# Minibinder mutations against a YlbF family regulator

The target is a YlbF family regulator from Chloroflexota.

Target sequence: MPTTNVTAEISVDDLLSAVAKLDETELARFEVGYEQIWLHRRSVSDPEAMEIVDSHRLSPQQQVRLRELLFKNREDSLTAAEEQELDSYMTTMDQALEDTAAELLRLAASRQQIPQTTP

Starting binder: SDDFFDKLDATEKMLLKMISKIFKVYEELIEIVEENNDDDDEEEEEELRSAENIIIILIPRVLSFL

Modelled complex:
Amino acid sequence: MPTTNVTAEISVDDLLSAVAKLDETELARFEVGYEQIWLHRRSVSDPEAMEIVDSHRLSPQQQVRLRELLFKNREDSLTAAEEQELDSYMTTMDQALEDTAAELLRLAASRQQIPQTTP
Amino acid sequence: SDDFFDKLDATEKMLLKMISKIFKVYEELIEIVEENNDDDDEEEEEELRSAENIIIILIPRVLSFL
């Protein structure tokens, strides 16, 4: 993927290397910023949908912890406390996904309220 | 151990369930748009893009485990 419009000193690999050095707080801030840029470049602007999705979002720290727990689960290295912690995340995530989906579908249906005047 | 296989299976099932829900939401969004619009007019194209935008917002958040 050679994009030659960037200066020769900055490649995508260089950017990824810099991002890899961020601590967890900085990485979370970068991820939010990148999502905004990504949406903007695709001309995506739907504040109502974004608010719905954001309202069910785990914190960046929770997302990192969940990834660690899932990795430990694959390695069969979870403690009993960690098993309970993972179960709690899985329950929360399942409910959050169901609620998010239902709210998005209600939003879409409300946007399609066009009166039927005749057959 | 038996717990290892069960936990891995449950984790994989949750991820697949999340991905399946995204596809189901997309299908239902498209169905809503198609029921309110005629075939290829410009209004349908804008409504389809709006539905795609909702999915574009949803995908990264689901894949990063909401």

All structures and binding outcomes here are computed predictions, not measurements.

## Trial 1: L8V/I56M

L8V/I56M leaves predicted binding about level with the starting design. Binder position 8, in a loop, has no stable target contact as either leucine or valine. In helix 2, Met56 rests against target Trp38, Arg42 and Val44 just as Ile56 does, so one nonpolar side chain seems to substitute for the other. Neither mutation is kept.

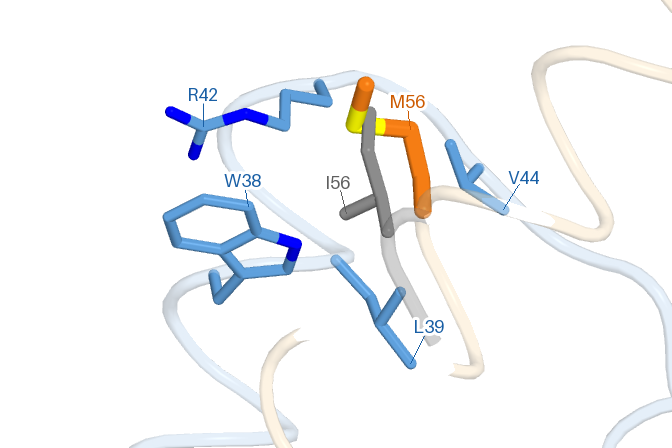
I56M near target Trp38, Leu39, Arg42 and Val44, with the old side chain gray, the new one orange and target residues blue. The close-ups each come from a single predicted structure, whose polar contacts are dashed; the text counts only contacts that most of the models share.

## Trial 2: F4M/K17L

F4M/K17L is a poorer predicted binder. Binder loop residue Phe4 has no lasting target contact, and Lys17 in helix 1 only grazes target Asp94. The variant cannot be placed reliably on the target. Losing a positive charge near an aspartate may matter, but the two mutations cannot be separated.

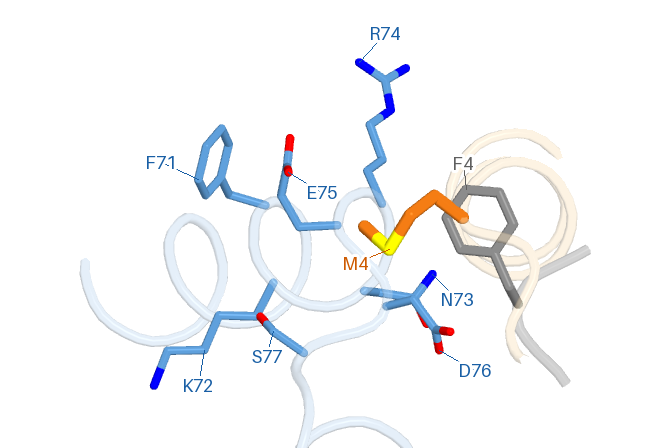
F4M, overlaid on the earlier pose, with target residues Phe71 through Ser77.

## Trial 3: D9T

D9T is predicted to be harmful. Binder Asp9 lies in a loop with no persistent target contact, and the threonine variant has no dependable binding pose. The contacts do not explain the loss.

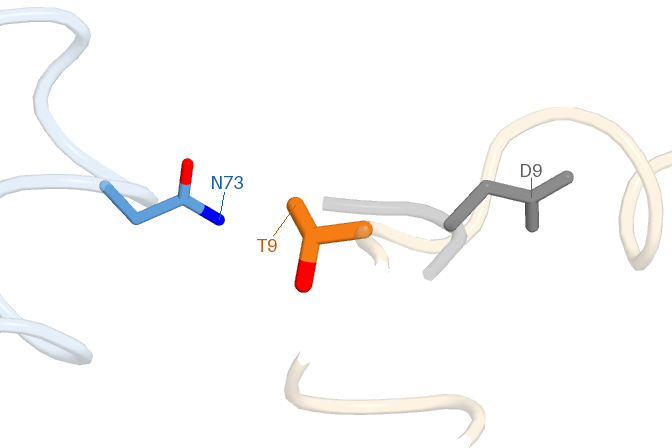
D9T, overlaid on the earlier pose, with target Asn73.

## Trial 4: I57L

I57L is inferior by the score. Ile57, in binder helix 2, fits against a nonpolar patch of target Leu39, Val44 and Met50, while with leucine the complex is uncertain. The two side chains are the same size but branch differently, suggesting that shape matters here.

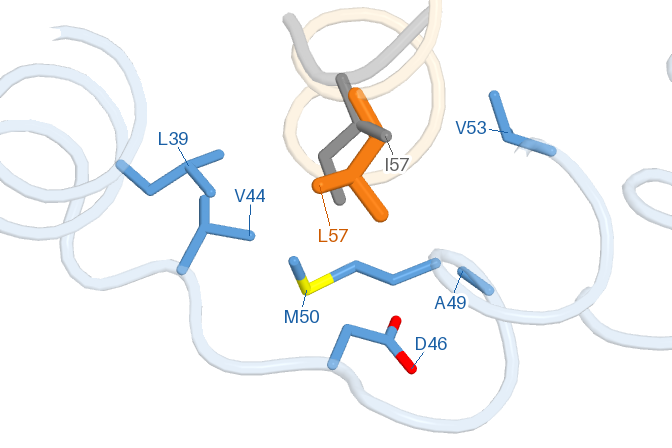
I57L with target Leu39, Val44, Met50 and neighbors.

## Trial 5: I32H

I32H is expected to be a weaker binder. Ile32, in binder helix 1, leans on target Ala109 and Gln112; histidine yields no trustworthy pose. A flat, polar ring may cover the alanine less well than an aliphatic side chain.

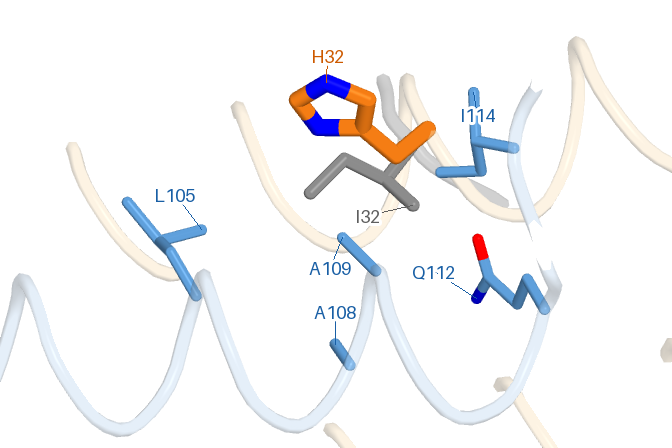
I32H with target Leu105, Ala108, Ala109, Gln112 and Ile114.

## Trial 6: E47L

E47L brings a predicted loss. Glu47, in binder helix 2, only brushes target Gln112, and the leucine variant's placement is unresolved. A bulky nonpolar group may suit this polar edge poorly, though so light a contact is weak evidence.

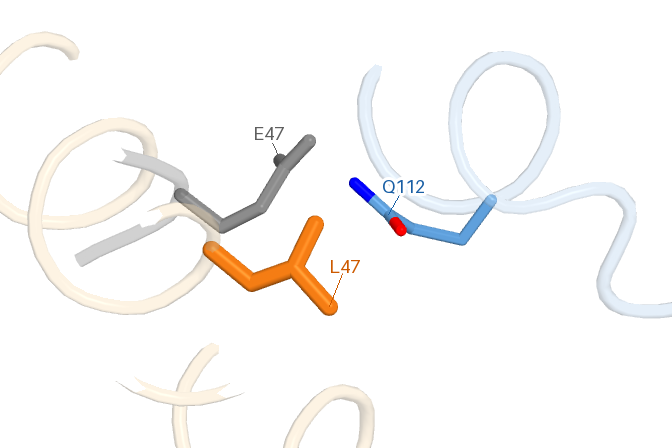
E47L beside target Gln112.

## Trial 7: K17M/I57F

K17M/I57F is a poorer predicted binder, with no reliable pose. The binder gives up the charge of Lys17 near target Asp94 and puts an aromatic ring where Ile57 meets target Leu39, Val44 and Met50. A poor fit at 57 would agree with trial 4, but either mutation could be responsible.

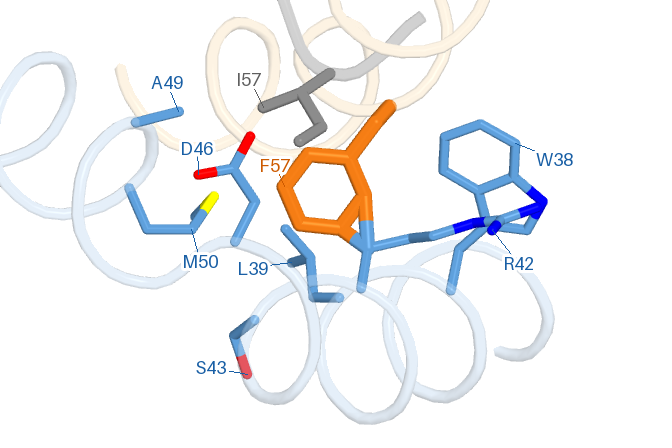
I57F with target Trp38, Leu39, Met50 and neighbors.

## Trial 8: K17H/V33R

K17H/V33R is predicted to be harmful. In binder helix 1, Lys17 has only marginal contact with target Asp94, as does Val33 with target Gln112, and the variant's binding geometry is uncertain. Every replacement of Lys17 removes its full positive charge, but each comes with a second mutation, so its importance is unproven.

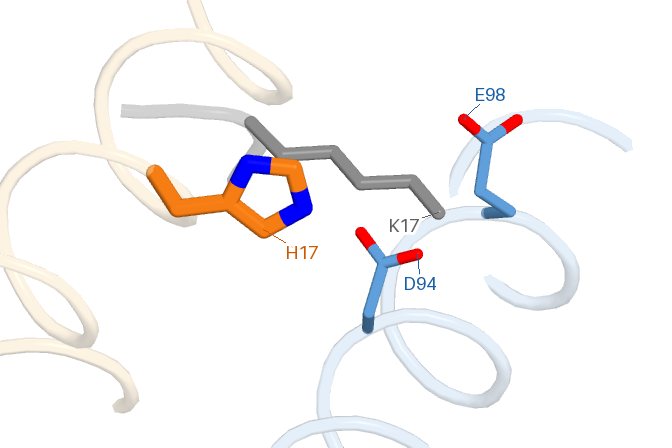
K17H near target Asp94 and Glu98.

## Trial 9: L29K

With L29K, the design is expected to be a weaker binder. Leu29 in binder helix 1 sits against target Leu105, whereas lysine gives no convincing pose. The likely cost is replacing a snug leucine pair with a flexible, charged side chain that prefers water.

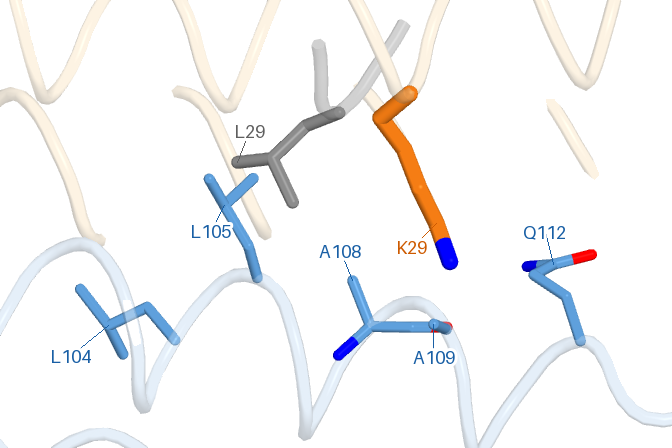
L29K, overlaid on the earlier pose, with target Leu104, Leu105 and neighbors.

## Trial 10: L29M/I54K

L29M/I54K is inferior by the score and cannot be positioned with confidence. Binder Leu29 and Ile54, one from each helix, cover adjacent target residues Leu105 and Leu104. Methionine stays nonpolar, so a charged lysine beside Leu104 is the likelier problem, although neither mutation is tested alone. The starting design remains the best design so far.

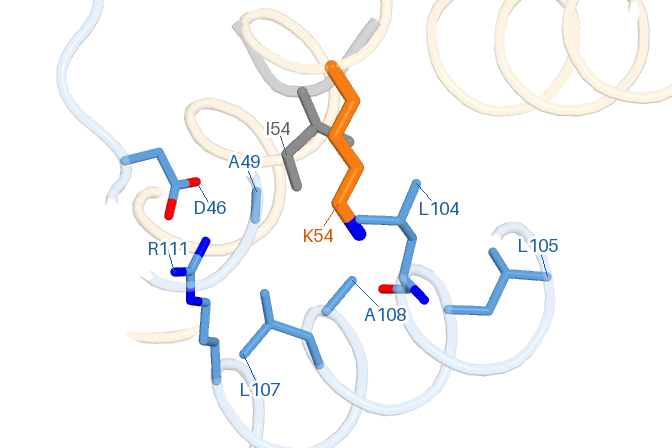
I54K, overlaid on the earlier pose, with target Leu104, Leu107, Arg111 and neighbors.

## Trial 11: P60V

P60V gives a predicted gain. Pro60, in binder helix 2, scarcely reaches target Glu35, while Val60 nestles against target Trp38 and Leu39. The added nonpolar contact probably helps, and restoring the backbone NH that proline lacks may steady the helix. This variant becomes the best design so far.

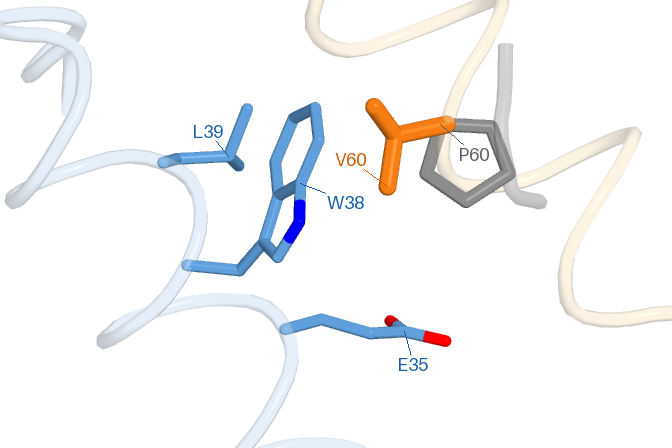
P60V with target Glu35, Trp38 and Leu39.

## Trial 12: R61W

R61W is a far better predicted binder. Arg61, in binder helix 2, lies against target Val53 and Arg57, bringing two positive charges close together. Trp61 keeps both contacts, hydrogen-bonds to the backbone of target Val53, and also reaches target His56, Ala96, Leu97 and Thr100. The indole appears to fill a pocket while relieving the charge repulsion.

Elsewhere, binder Thr11 gains a hydrogen bond to target Asn73 and contact with target Met90, and the backbone of binder Phe65 hydrogen-bonds to target Gln63. R61W is carried forward with P60V.

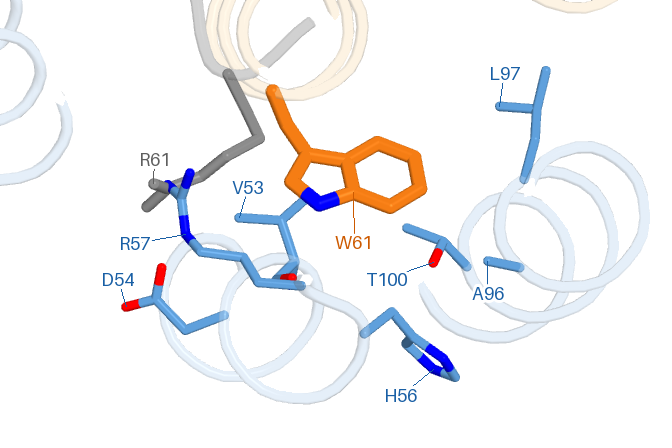
R61W with target Val53, His56, Arg57, Ala96, Leu97 and Thr100.

## Trial 13: M14I

M14I is predicted to be harmless but no improvement. Met14 in binder helix 1 touches target Met90 and Asp94, and the shorter isoleucine retains only Met90. Binder Thr11 also loses target Met90, and binder Lys21 loses a salt bridge to target Asp94, so these contacts seem dispensable. Met14 stays.

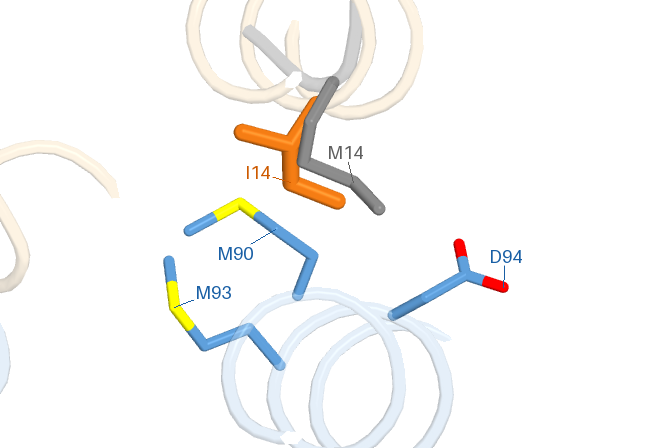
M14I with target Met90, Met93 and Asp94.

## Trial 14: N37A

N37A makes little difference to predicted binding. Binder Asn37, in the loop between the helices, just skims target Gln112, and alanine makes no regular contact. That interaction evidently contributes little, and the mutation is not kept.

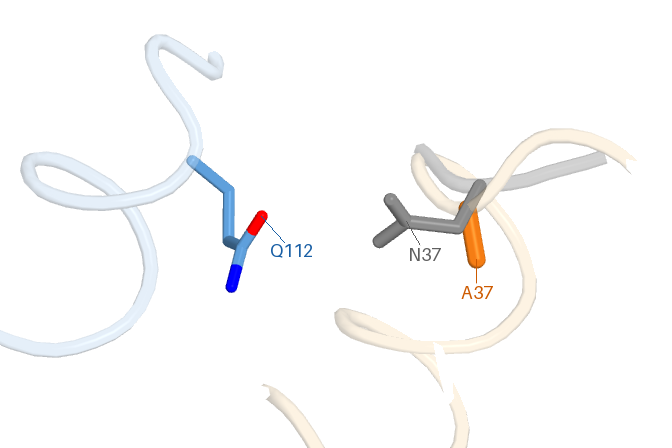
N37A near target Gln112.

## Trial 15: V25P/V60I

V25P/V60I causes a large predicted loss and leaves no credible pose. In the best design so far, binder Val25 contacts target Ala101 and Leu105, while binder Val60 contacts target Glu35 and Trp38. Proline in the middle of helix 1 could break backbone hydrogen bonding and bend the binding face. That seems more disruptive than one extra carbon at 60, but the effects are not isolated.

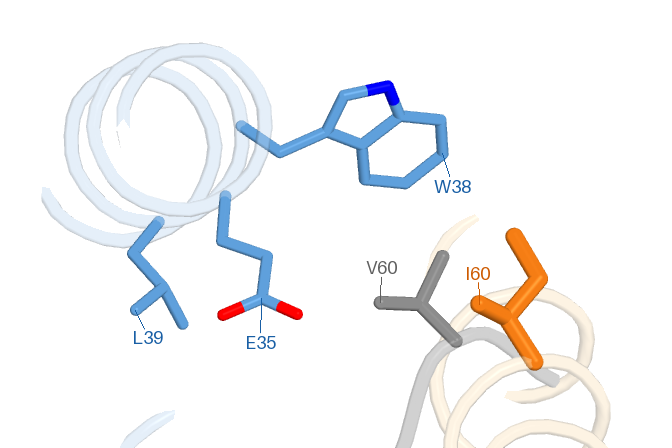
V60I with target Glu35, Trp38 and Leu39.

## Trial 16: E47A/V62A

E47A/V62A is superior by the score, although both helix 2 mutations reduce direct contact. Binder Glu47 now rests on target Gln112, which Ala47 hardly reaches, and Ala62 loses the faint contact of Val62 with target Leu97.

Other contacts rearrange: binder Asp9 forms a salt bridge with target Arg74, binder Ala10 meets target Leu86, and binder Met14 meets target Leu70. Meanwhile, binder Thr11 loses target Asn73 and Met90, and Met14 loses target Asp94. The small, helix-favoring alanines may let the binder settle differently, but neither can be credited alone. Both join the best design so far.

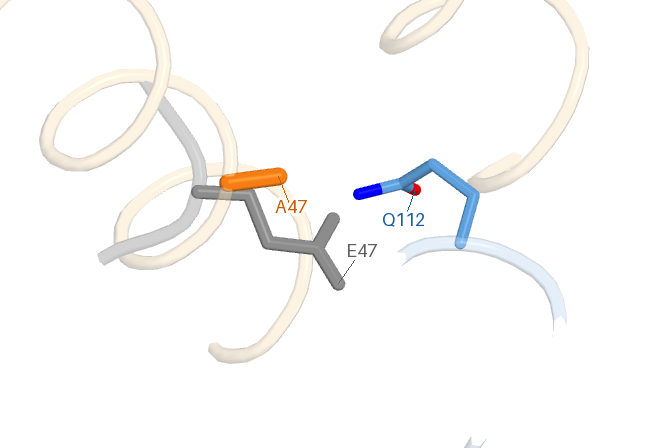
E47A beside target Gln112.

## Trial 17: N53S

N53S is about equal by the score. Asn53 in binder helix 2 lies against target Val44, which the shorter serine only just reaches. Binder Ala10 also loses target Leu86, and the backbone of binder Ser64 loses a hydrogen bond to target Gln63. These contacts appear to matter little, and Asn53 is retained.

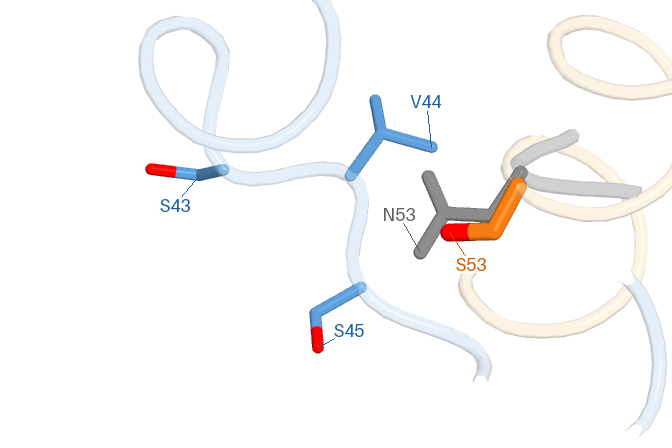
N53S near target Ser43, Val44 and Ser45.

## Trial 18: T11I

T11I is predicted to be neutral. Thr11 in binder helix 1 has minimal contact with target Leu70, while the more hydrophobic isoleucine engages target Leu70 and Arg74. Binder Met18 gains target Leu97, but binder Ala10 loses target Leu86, which may offset the added packing. The mutation is not kept.

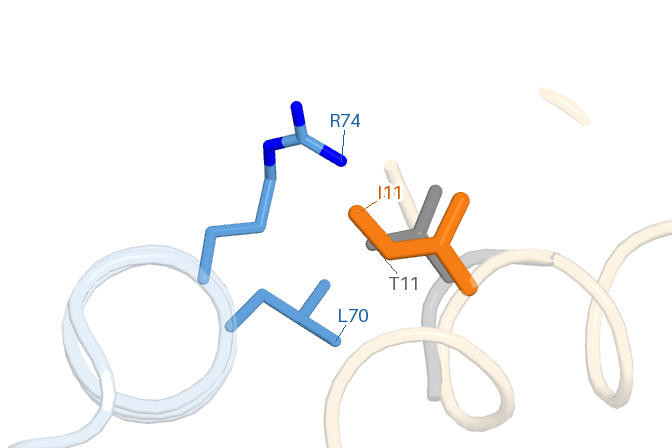
T11I with target Leu70 and Arg74.

## Final design

The best design overall comes from trial 16 and carries E47A/P60V/R61W/V62A. It is a far better predicted binder than the start, with a confidently modelled interface.

Final binder: SDDFFDKLDATEKMLLKMISKIFKVYEELIEIVEENNDDDDEEEEEALRSAENIIIILIVWALSFL

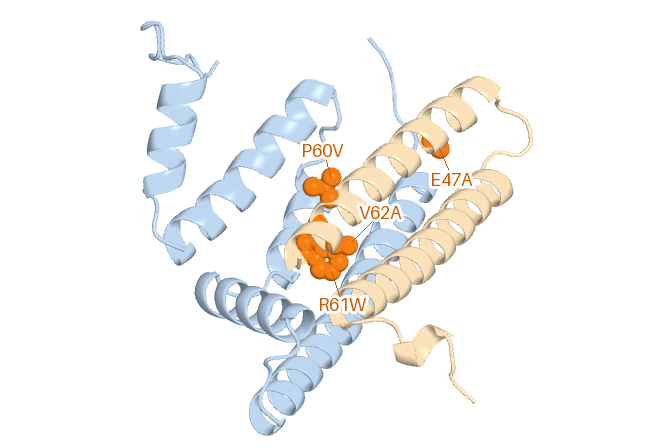
The final complex, with the target pale blue, the binder pale orange and side chains that differ from the start as orange spheres.

## What the target wants from a binder

The predictions most clearly favor tryptophan at binder position 61, lying among target Val53, His56, Arg57, Ala96, Leu97 and Thr100 and hydrogen-bonding to the Val53 backbone. Beside it, they prefer valine to proline at 60, against target Trp38.

Nonpolar side chains carry much of the remaining modelled interface. In binder helix 2, Ile57 covers target Leu39, Val44 and Met50, Ile54 and Leu58 cover target Leu104, and Phe65 meets target Leu58, Leu66 and Met93. In helix 1, binder Met14, Met18, Val25, Leu29 and Ile32 follow the target helix from Met90 to Gln112. Binder Asp9, Lys17 and Lys21 add salt bridges to target Arg74, Asp94 and Glu98, respectively.

The predictions also favor alanines at binder positions 47 and 62 as a pair, and tolerate the substitutions tried at 8, 11, 14, 37, 53 and 56. In the starting design, they disfavor threonine at 9, lysine at 29, histidine at 32, and leucine at 47 or 57. On the less certain evidence of paired mutations, they also argue against replacing Lys17, placing lysine at 54 or putting proline in the middle of helix 1.